# Mutating a minibinder against a putative pre-16S rRNA nuclease

The target is a putative pre-16S rRNA nuclease from the Patescibacteria group.

Target sequence: MKILGVDYGLKWIGLAMSDDENKMAFPCETLENNFKLFGRLNELIKKESIYKVIIGLPLNKNMKSTAQTTEVENWAEKLIKEVDLPIEFENEILTTKAADKSGAKNIHSAAAAILLQSYLDRK

Starting binder sequence: SEELLQMFLDILEIYIIRAELYKELFLNDGEEGEKQYRKYIRRDFKQFKKHYKYFKKKMEEEEEEEEQ

Predicted complex (target, then binder):
């Protein structure tokens, strides 16, 4: 059973997945943040036997909440209603900013892998 | 194998971009900023080494399987 990592953005949702031993995180895919998103997430959750979701929580360099923090928290509340899985946050100061700077589509899934790996390394 | 390499390159690109952003964010904040810069760089580098070792091993395993 695997853990899903999520890098939430207004346009793009980056996805990453753990191995079955929950030791390594890998980029999975990047999805457009549109009305099809939760359907695609549910398909992935079933296909890969996901049992937990980790969402990157953007904070400023002083580890304080920003407007982006609140937006991610609000999105997570919607996600809880859709997937019925445990959801946890991983505090990050650079996740979305680093991905936005690249401009490449696949980079958002790599950002998700990095935040998921940070979570796995703390366990 | 090209898929594994691309996954690794995407990860590497993010670590590089993060290193540049840590410089922008912390290095002009004096001694405390330098301390934070070193903290985040060290965490990222330790994590990057873990990814590098894993992808190198997986690519070697795939190459051996394809040659058989």
């Amino acid at each position: 059973m695997k853990i899903l990592g999520v890098d939430y953005g207004l346009k793009w949702i980056g996805l990453a997945m753990s191995d079955d031993e929950n030791k390594m995180a890998f980029p999975c895919e990047t999805l457009e943040n549109n009305f099809k998103l939760f359907g695609r997430l549910n398909e992935l959750i079933k296909k890969e036997s996901i049992y937990k979701v980790i969402i990157g929580l953007p904070l400023n360099k002083n580890m304080k909440s920003t407007a982006q923090t609140t937006e991610v928290e609000n999105w997570a509340e919607k996600l809880i209603k859709e997937v019925d899985l445990p959801i946890e946050f991983e505090n990050e100061i650079l996740t979305t900013k680093a991905a936005d700077k690249s401009g490449a589509k696949n980079i958002h899934s790599a950002a998700a892998a990095i935040l998921l790996q940070s979570y796995l390394d703390r366990k | 194998s090209e898929e594994l390499l691309q996954m690794f390159l995407d990860i590497l690109e993010i670590y590089i971009i993060r290193a540049e952003l840590y410089k922008e964010l912390f290095l002009n904040d004096g001694e405390e900023g330098e301390k934070q810069y070193r903290k985040y760089i060290r965490r990222d580098f330790k994590q990057f080494k873990k990814h590098y070792k894993y992808f190198k091993k997986k690519m070697e395993e795939e190459e051996e399987e394809e040659e058989q």

All structures and binding outcomes here are computed predictions, with nothing measured experimentally.

## 1. M7->Q + L21->E

In the binder's first helix, M7 rests on target P27, and L21 lies against target L94, K97, A98 and K101. The mutant ranks about the same, so the starting binder remains the working design. Q7 only grazes P27, E21 keeps L94 and A98, and binder I17 loses target K101 and S102. Neither original hydrophobic side chain seems essential.

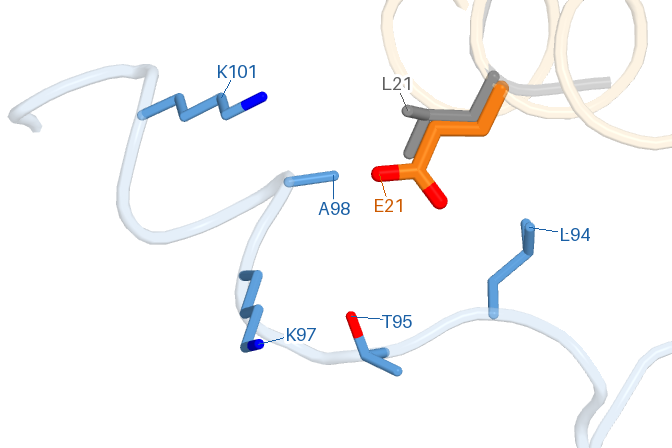
L21->E, with the old side chain in gray, the new one in orange, and target L94, T95, K97, A98 and K101 in blue. Each close-up shows one of several predicted models, with close polar atoms joined by dashes; some don't hold up in repeat predictions, and the text doesn't count them.

## 2. E13->S

Binder E13 hydrogen-bonds to target S102 and leans on I107. Predicted binding is essentially unchanged, and the mutation is not kept. Serine loses the hydrogen bond and just brushes I107, while binder I14 picks up target A98 and A99. The bond to S102 looks dispensable.

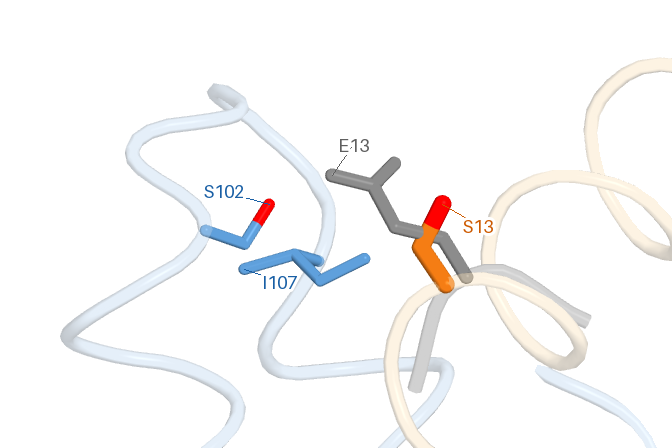
E13->S beside target S102 and I107.

## 3. D10->F

Binder D10 makes only glancing contact with target N106, I107 and A110. Phenylalanine here ranks worse than the working design. Its ring does settle against target A104, N106 and I107, so the contacts alone do not explain the decline.

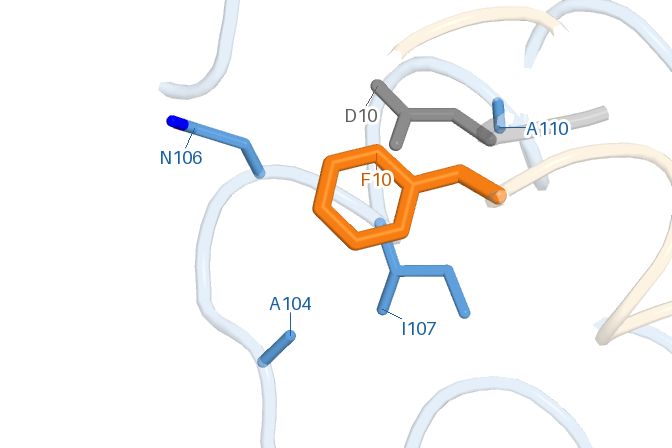
D10->F with target A104, N106, I107 and A110.

## 4. Y15->I + Y40->F

Binder Y15 touches target I114, and Y40, in the second helix, touches target I93. The ranking hardly moves, and both tyrosines stay. F40 holds I93, I15 nearly lets go of I114, and binder I14 and R18 gain contacts around target A98. Apparently neither tyrosine hydroxyl is needed.

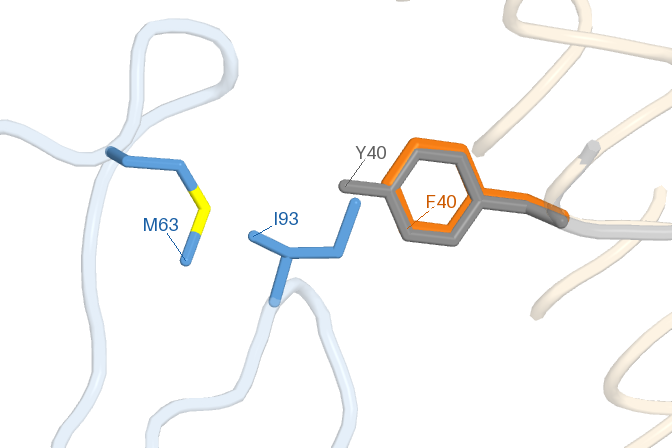
Y40->F near target M63 and I93.

## 5. I11->S + Y40->E

Binder I11 covers target P27, while Y40 covers target I93. Together, these mutations are predicted to impair binding severely. S11 merely skims target P27 and A110, E40 scarcely reaches I93, and binder I14 loses target A110 and A111. Stripping hydrophobic cover from two nonpolar patches is the likely cost, though its division between them is unknown.

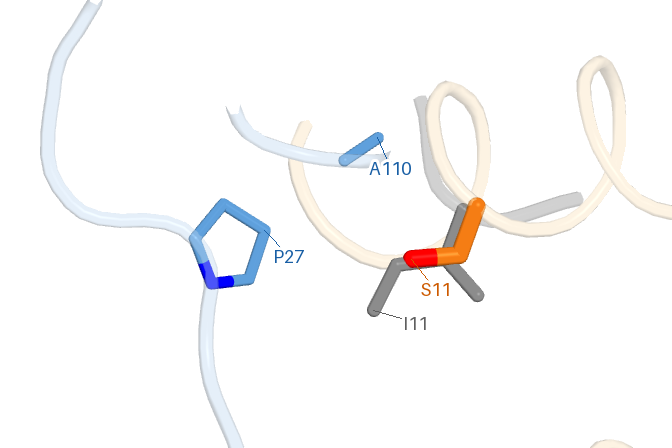
I11->S facing target P27 and A110.

## 6. Y15->W + L21->D

Binder Y15 sits against target I114, and L21 against target L94, K97, A98 and K101. This mutant ranks worse. W15 retains I114, but D21 exchanges its packing for a salt bridge to K101. Since glutamate is tolerated at 21 in mutant 1, charge alone is an unlikely cause; aspartate's shorter reach or tryptophan's bulk could be responsible.

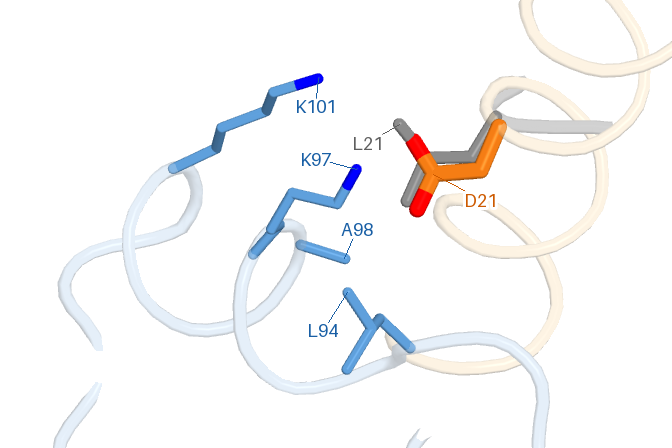
L21->D among target L94, K97, A98 and K101.

## 7. R18->F

Binder R18 stretches between target L94 and I114. The mutation is predicted to impair binding. F18 meets target T95, A98, A111 and I114, but binder M7, I17 and Y54 lose target P27, K101 and M24, respectively. A rigid ring may shift how both helices sit, where flexible arginine can adapt.

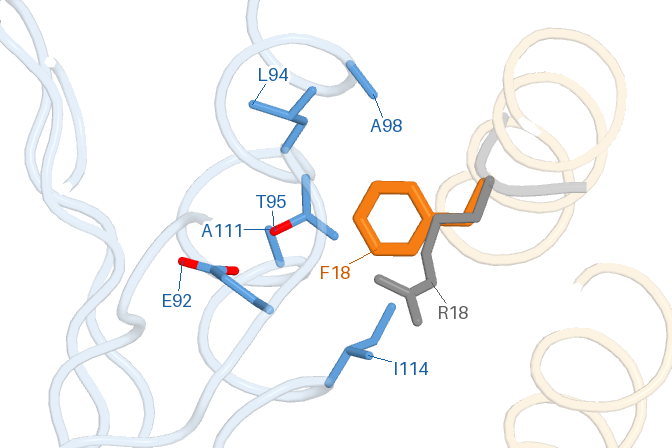
R18->F with target E92, L94, T95, A98, A111 and I114.

## 8. M7->E + I17->M

Binder M7 contacts target P27, and I17 contacts target A98, K101 and S102. The pair ranks worse, leaving the starting sequence in place. E7 finds no stable partner, and M17 keeps A98 and K101. Binder I14 trades target A111 for A98 and A99, and binder K50 leaves target M24. A carboxylate may suit the nonpolar proline poorly, but that effect is not isolated.

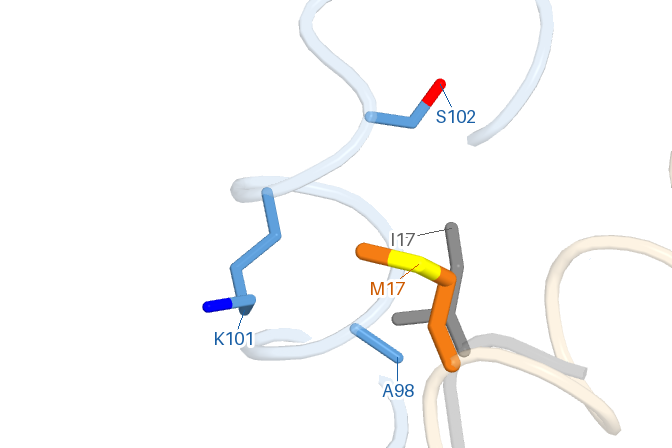
I17->M beside target A98, K101 and S102.

## 9. I17->M + L21->S

Binder I17 and L21, a helical turn apart, share target A98 and K101; I17 also reaches S102, and L21 reaches L94 and K97. The mutant ranks better and becomes the working design. M17 now rests on target A98 and S21 on T95. Binder Q47 gains a hydrogen bond to the backbone of target I114, while the M7 contact with target P27 and the E13 bond to target S102 lapse. Because M17 also appears in mutant 8, it is tempting to think that the small serine lets the helix reseat, but neither mutation is tested alone.

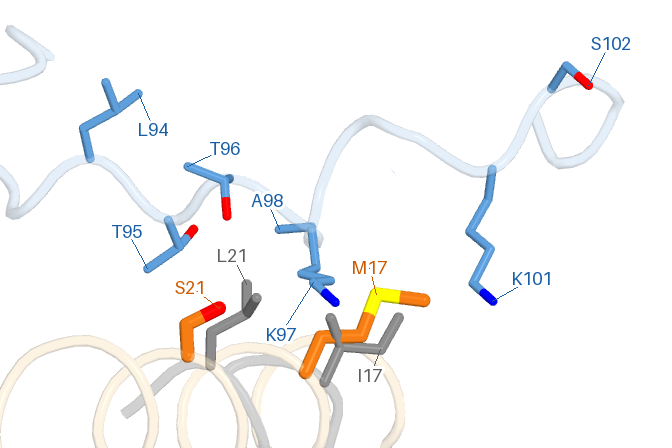
I17->M + L21->S with target L94, T95, T96, K97, A98, K101 and S102.

## 10. H51->F

In the binder's second helix, H51 hydrogen-bonds to the backbone of target A25 and touches Q117. Phenylalanine is predicted to improve binding and is carried forward. It nestles among target M24, A113, I114 and Q117. Filling this largely nonpolar pocket probably outweighs losing both the histidine's hydrogen bond and the contacts that binder R18 and Q47 make with I114.

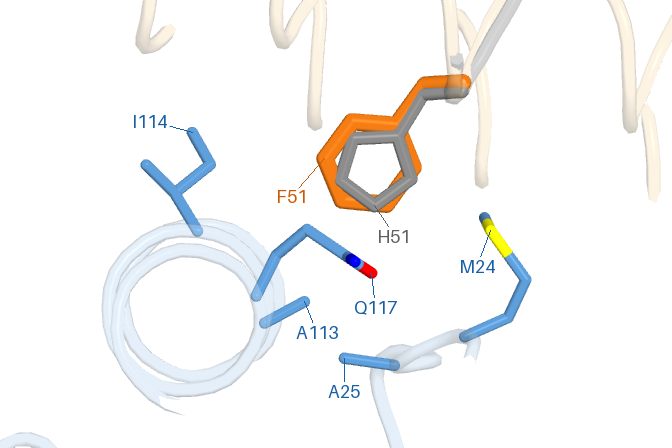
H51->F among target M24, A25, A113, I114 and Q117.

## 11. Y22->M + L25->F

In the working design, binder Y22 has no persistent target contact, and the backbone of L25 hydrogen-bonds to target K61. The result ranks far worse. Yet M22 reaches target L94, and F25 keeps the bond while contacting target N60, K61, I93 and L94. Binder I14 and R18 gain contacts too. These gains do not account for the drop; strain against the target's loops or within the binder is one possibility.

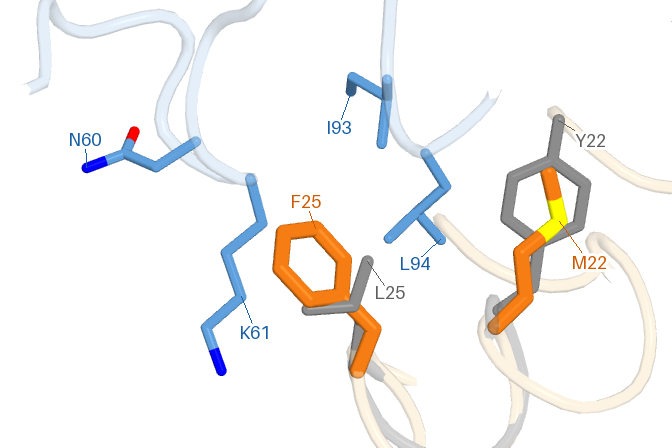
Y22->M + L25->F near target N60, K61, I93 and L94.

## 12. R18->E + F26->A

Binder R18 now only grazes target I114, while binder F26 lies against target K61. Predicted binding is badly impaired. Neither replacement holds a target contact, and binder L25 loses its backbone bond to K61. Removing the ring may release that loop, and the charge reversal near target E92 could add repulsion.

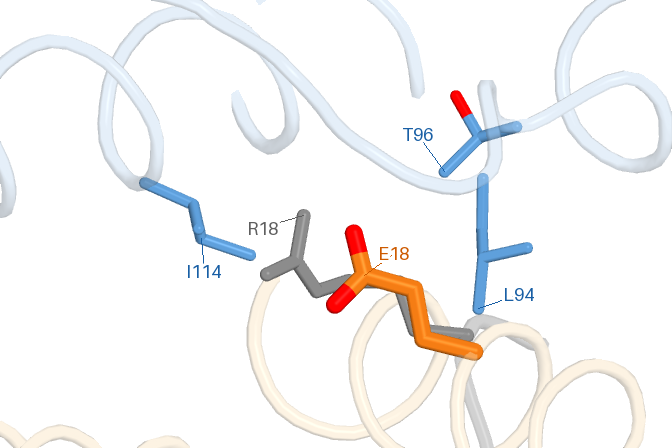
R18->E with target L94, T96 and I114.

## 13. E13->Q + I14->V

Binder E13 touches target I107, and I14 fits against target I107, A110, A111 and I114. This pair ranks better, and both mutations join the working design. Q13 and V14 keep the same partners, while binder L25 gains target I93 and M17 loses target A98. The contacts offer little explanation; a smaller branched residue may fit the alanine-lined surface better, or removing the charge may help.

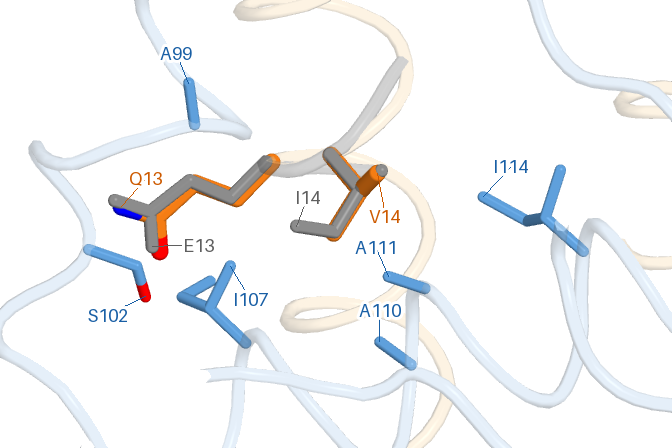
E13->Q + I14->V with target A99, S102, I107, A110, A111 and I114.

## 14. I11->L + Q47->H

Binder I11 now spans target P27, A110 and I114, while Q47 touches target Q117 and hydrogen-bonds to S118. The mutations are predicted to impair binding. L11 keeps the same neighbours; H47 contacts Q117 and S118 but bonds to target D121 instead. Losing the S118 bond may matter, as may leucine's different branching.

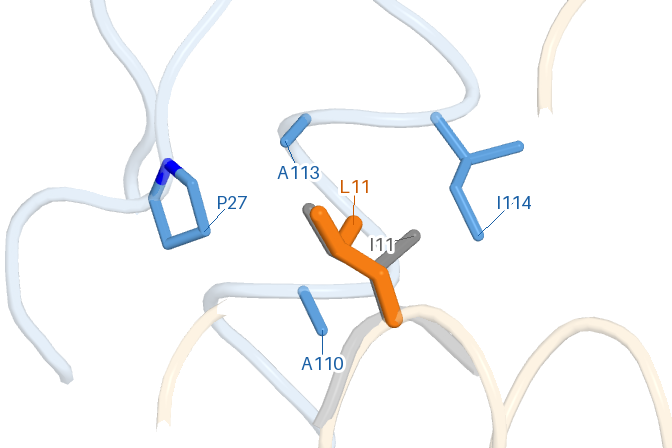
I11->L against target P27, A110, A113 and I114.

## 15. Y15->K + Y40->H

Binder Y15 and Y40 still contact target I114 and I93, respectively. The mutant ranks roughly level with the working design and is not adopted. Both replacements keep those partners; binder Q47 regains its bond to the I114 backbone, and L25 loses I93. Lysine's aliphatic stem and histidine's ring seem to be adequate stand-ins.

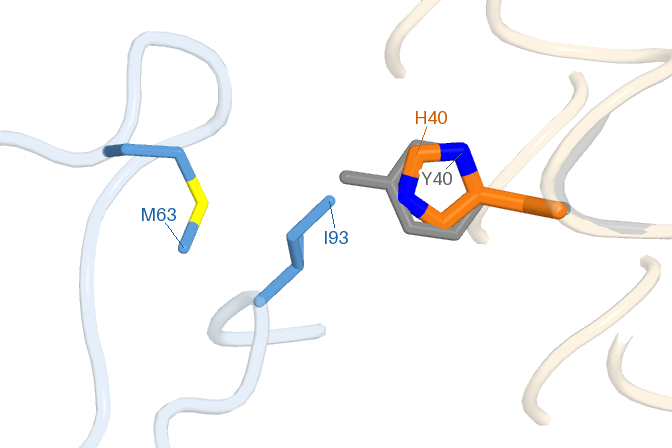
Y40->H near target M63 and I93.

## 16. M7->Q + K57->R

Binder M7 now only brushes target P27, and K57 has no lasting partner on the target. There is no appreciable change in rank, so the working design stands. Q7 touches P27 and hydrogen-bonds to its backbone, R57 stays unengaged, and binder K50 loses target M24. The new bond may simply repay the cost of taking glutamine out of water.

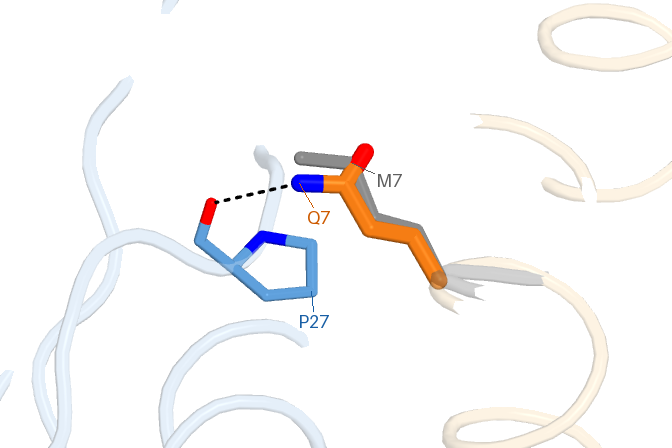
M7->Q beside target P27.

## 17. D10->T + Q47->M

Binder D10 rests on target N106, while Q47 contacts target Q117 and hydrogen-bonds to S118. This combination ranks worse. T10 bonds to N106 and reaches target I107 and A110, as binder V14 loses A110. M47 touches Q117 and S118 without the hydrogen bond. That loss echoes mutant 14 and is a plausible cause, though threonine could also be crowding V14.

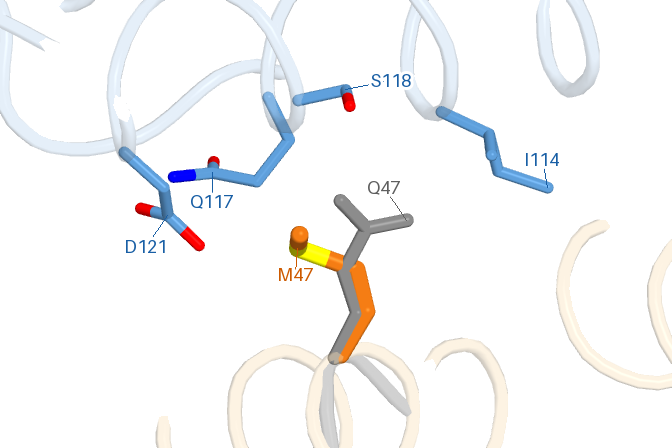
Q47->M with target I114, Q117, S118 and D121.

## The final design and what the target wants

The best design is mutant 13, which carries E13->Q + I14->V + I17->M + L21->S + H51->F. It ranks far better than the start, and its interface is predicted with confidence.

Final binder sequence: SEELLQMFLDILQVYIMRAESYKELFLNDGEEGEKQYRKYIRRDFKQFKKFYKYFKKKMEEEEEEEEQ

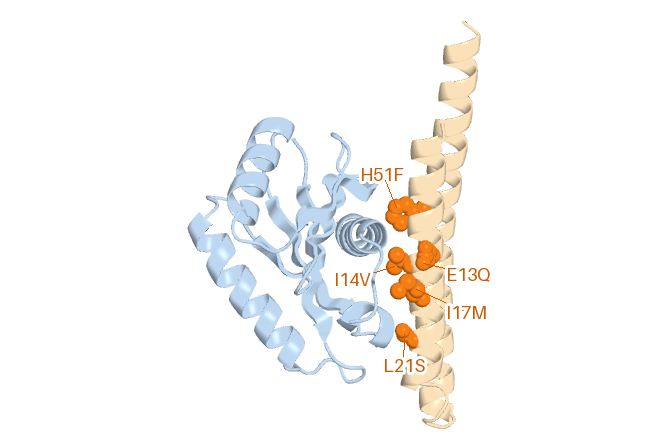
The final complex, with the target in pale blue, the binder in pale orange, and side chains that differ from the start as orange spheres.

The predictions favor a hydrophobic core around target I114. Branched aliphatic residues at binder 11 and 14 cover target P27 and the helix face from I107 to I114. Phenylalanine at 51, the only gain traced to a single mutation, fills the pocket by target M24 and A113, and binder Y54 covers target M24 and F26. Binder M17 with a small S21, and neutral Q13 with V14, are favored as pairs.

Around that core, the favored design bonds binder Q47 to target S118 and pairs binder K50 with target D121. It holds target K61 through the binder's L25 backbone, F26 ring and D29 carboxylate. Arginine is preferred at binder 18, and each ring tried at 40 is tolerated against target I93. Binder 7 accepts glutamine, and 15 accepts isoleucine or lysine.

The predictions argue against phenylalanine at binder 10 or 18. On the less certain evidence of paired mutations, they also disfavor serine at 11, glutamate at 7, 18 or 40, W15 with D21, M22 with F25, and giving up binder F26 or Q47. Extra contacts alone are a poor guide to predicted binding on this surface.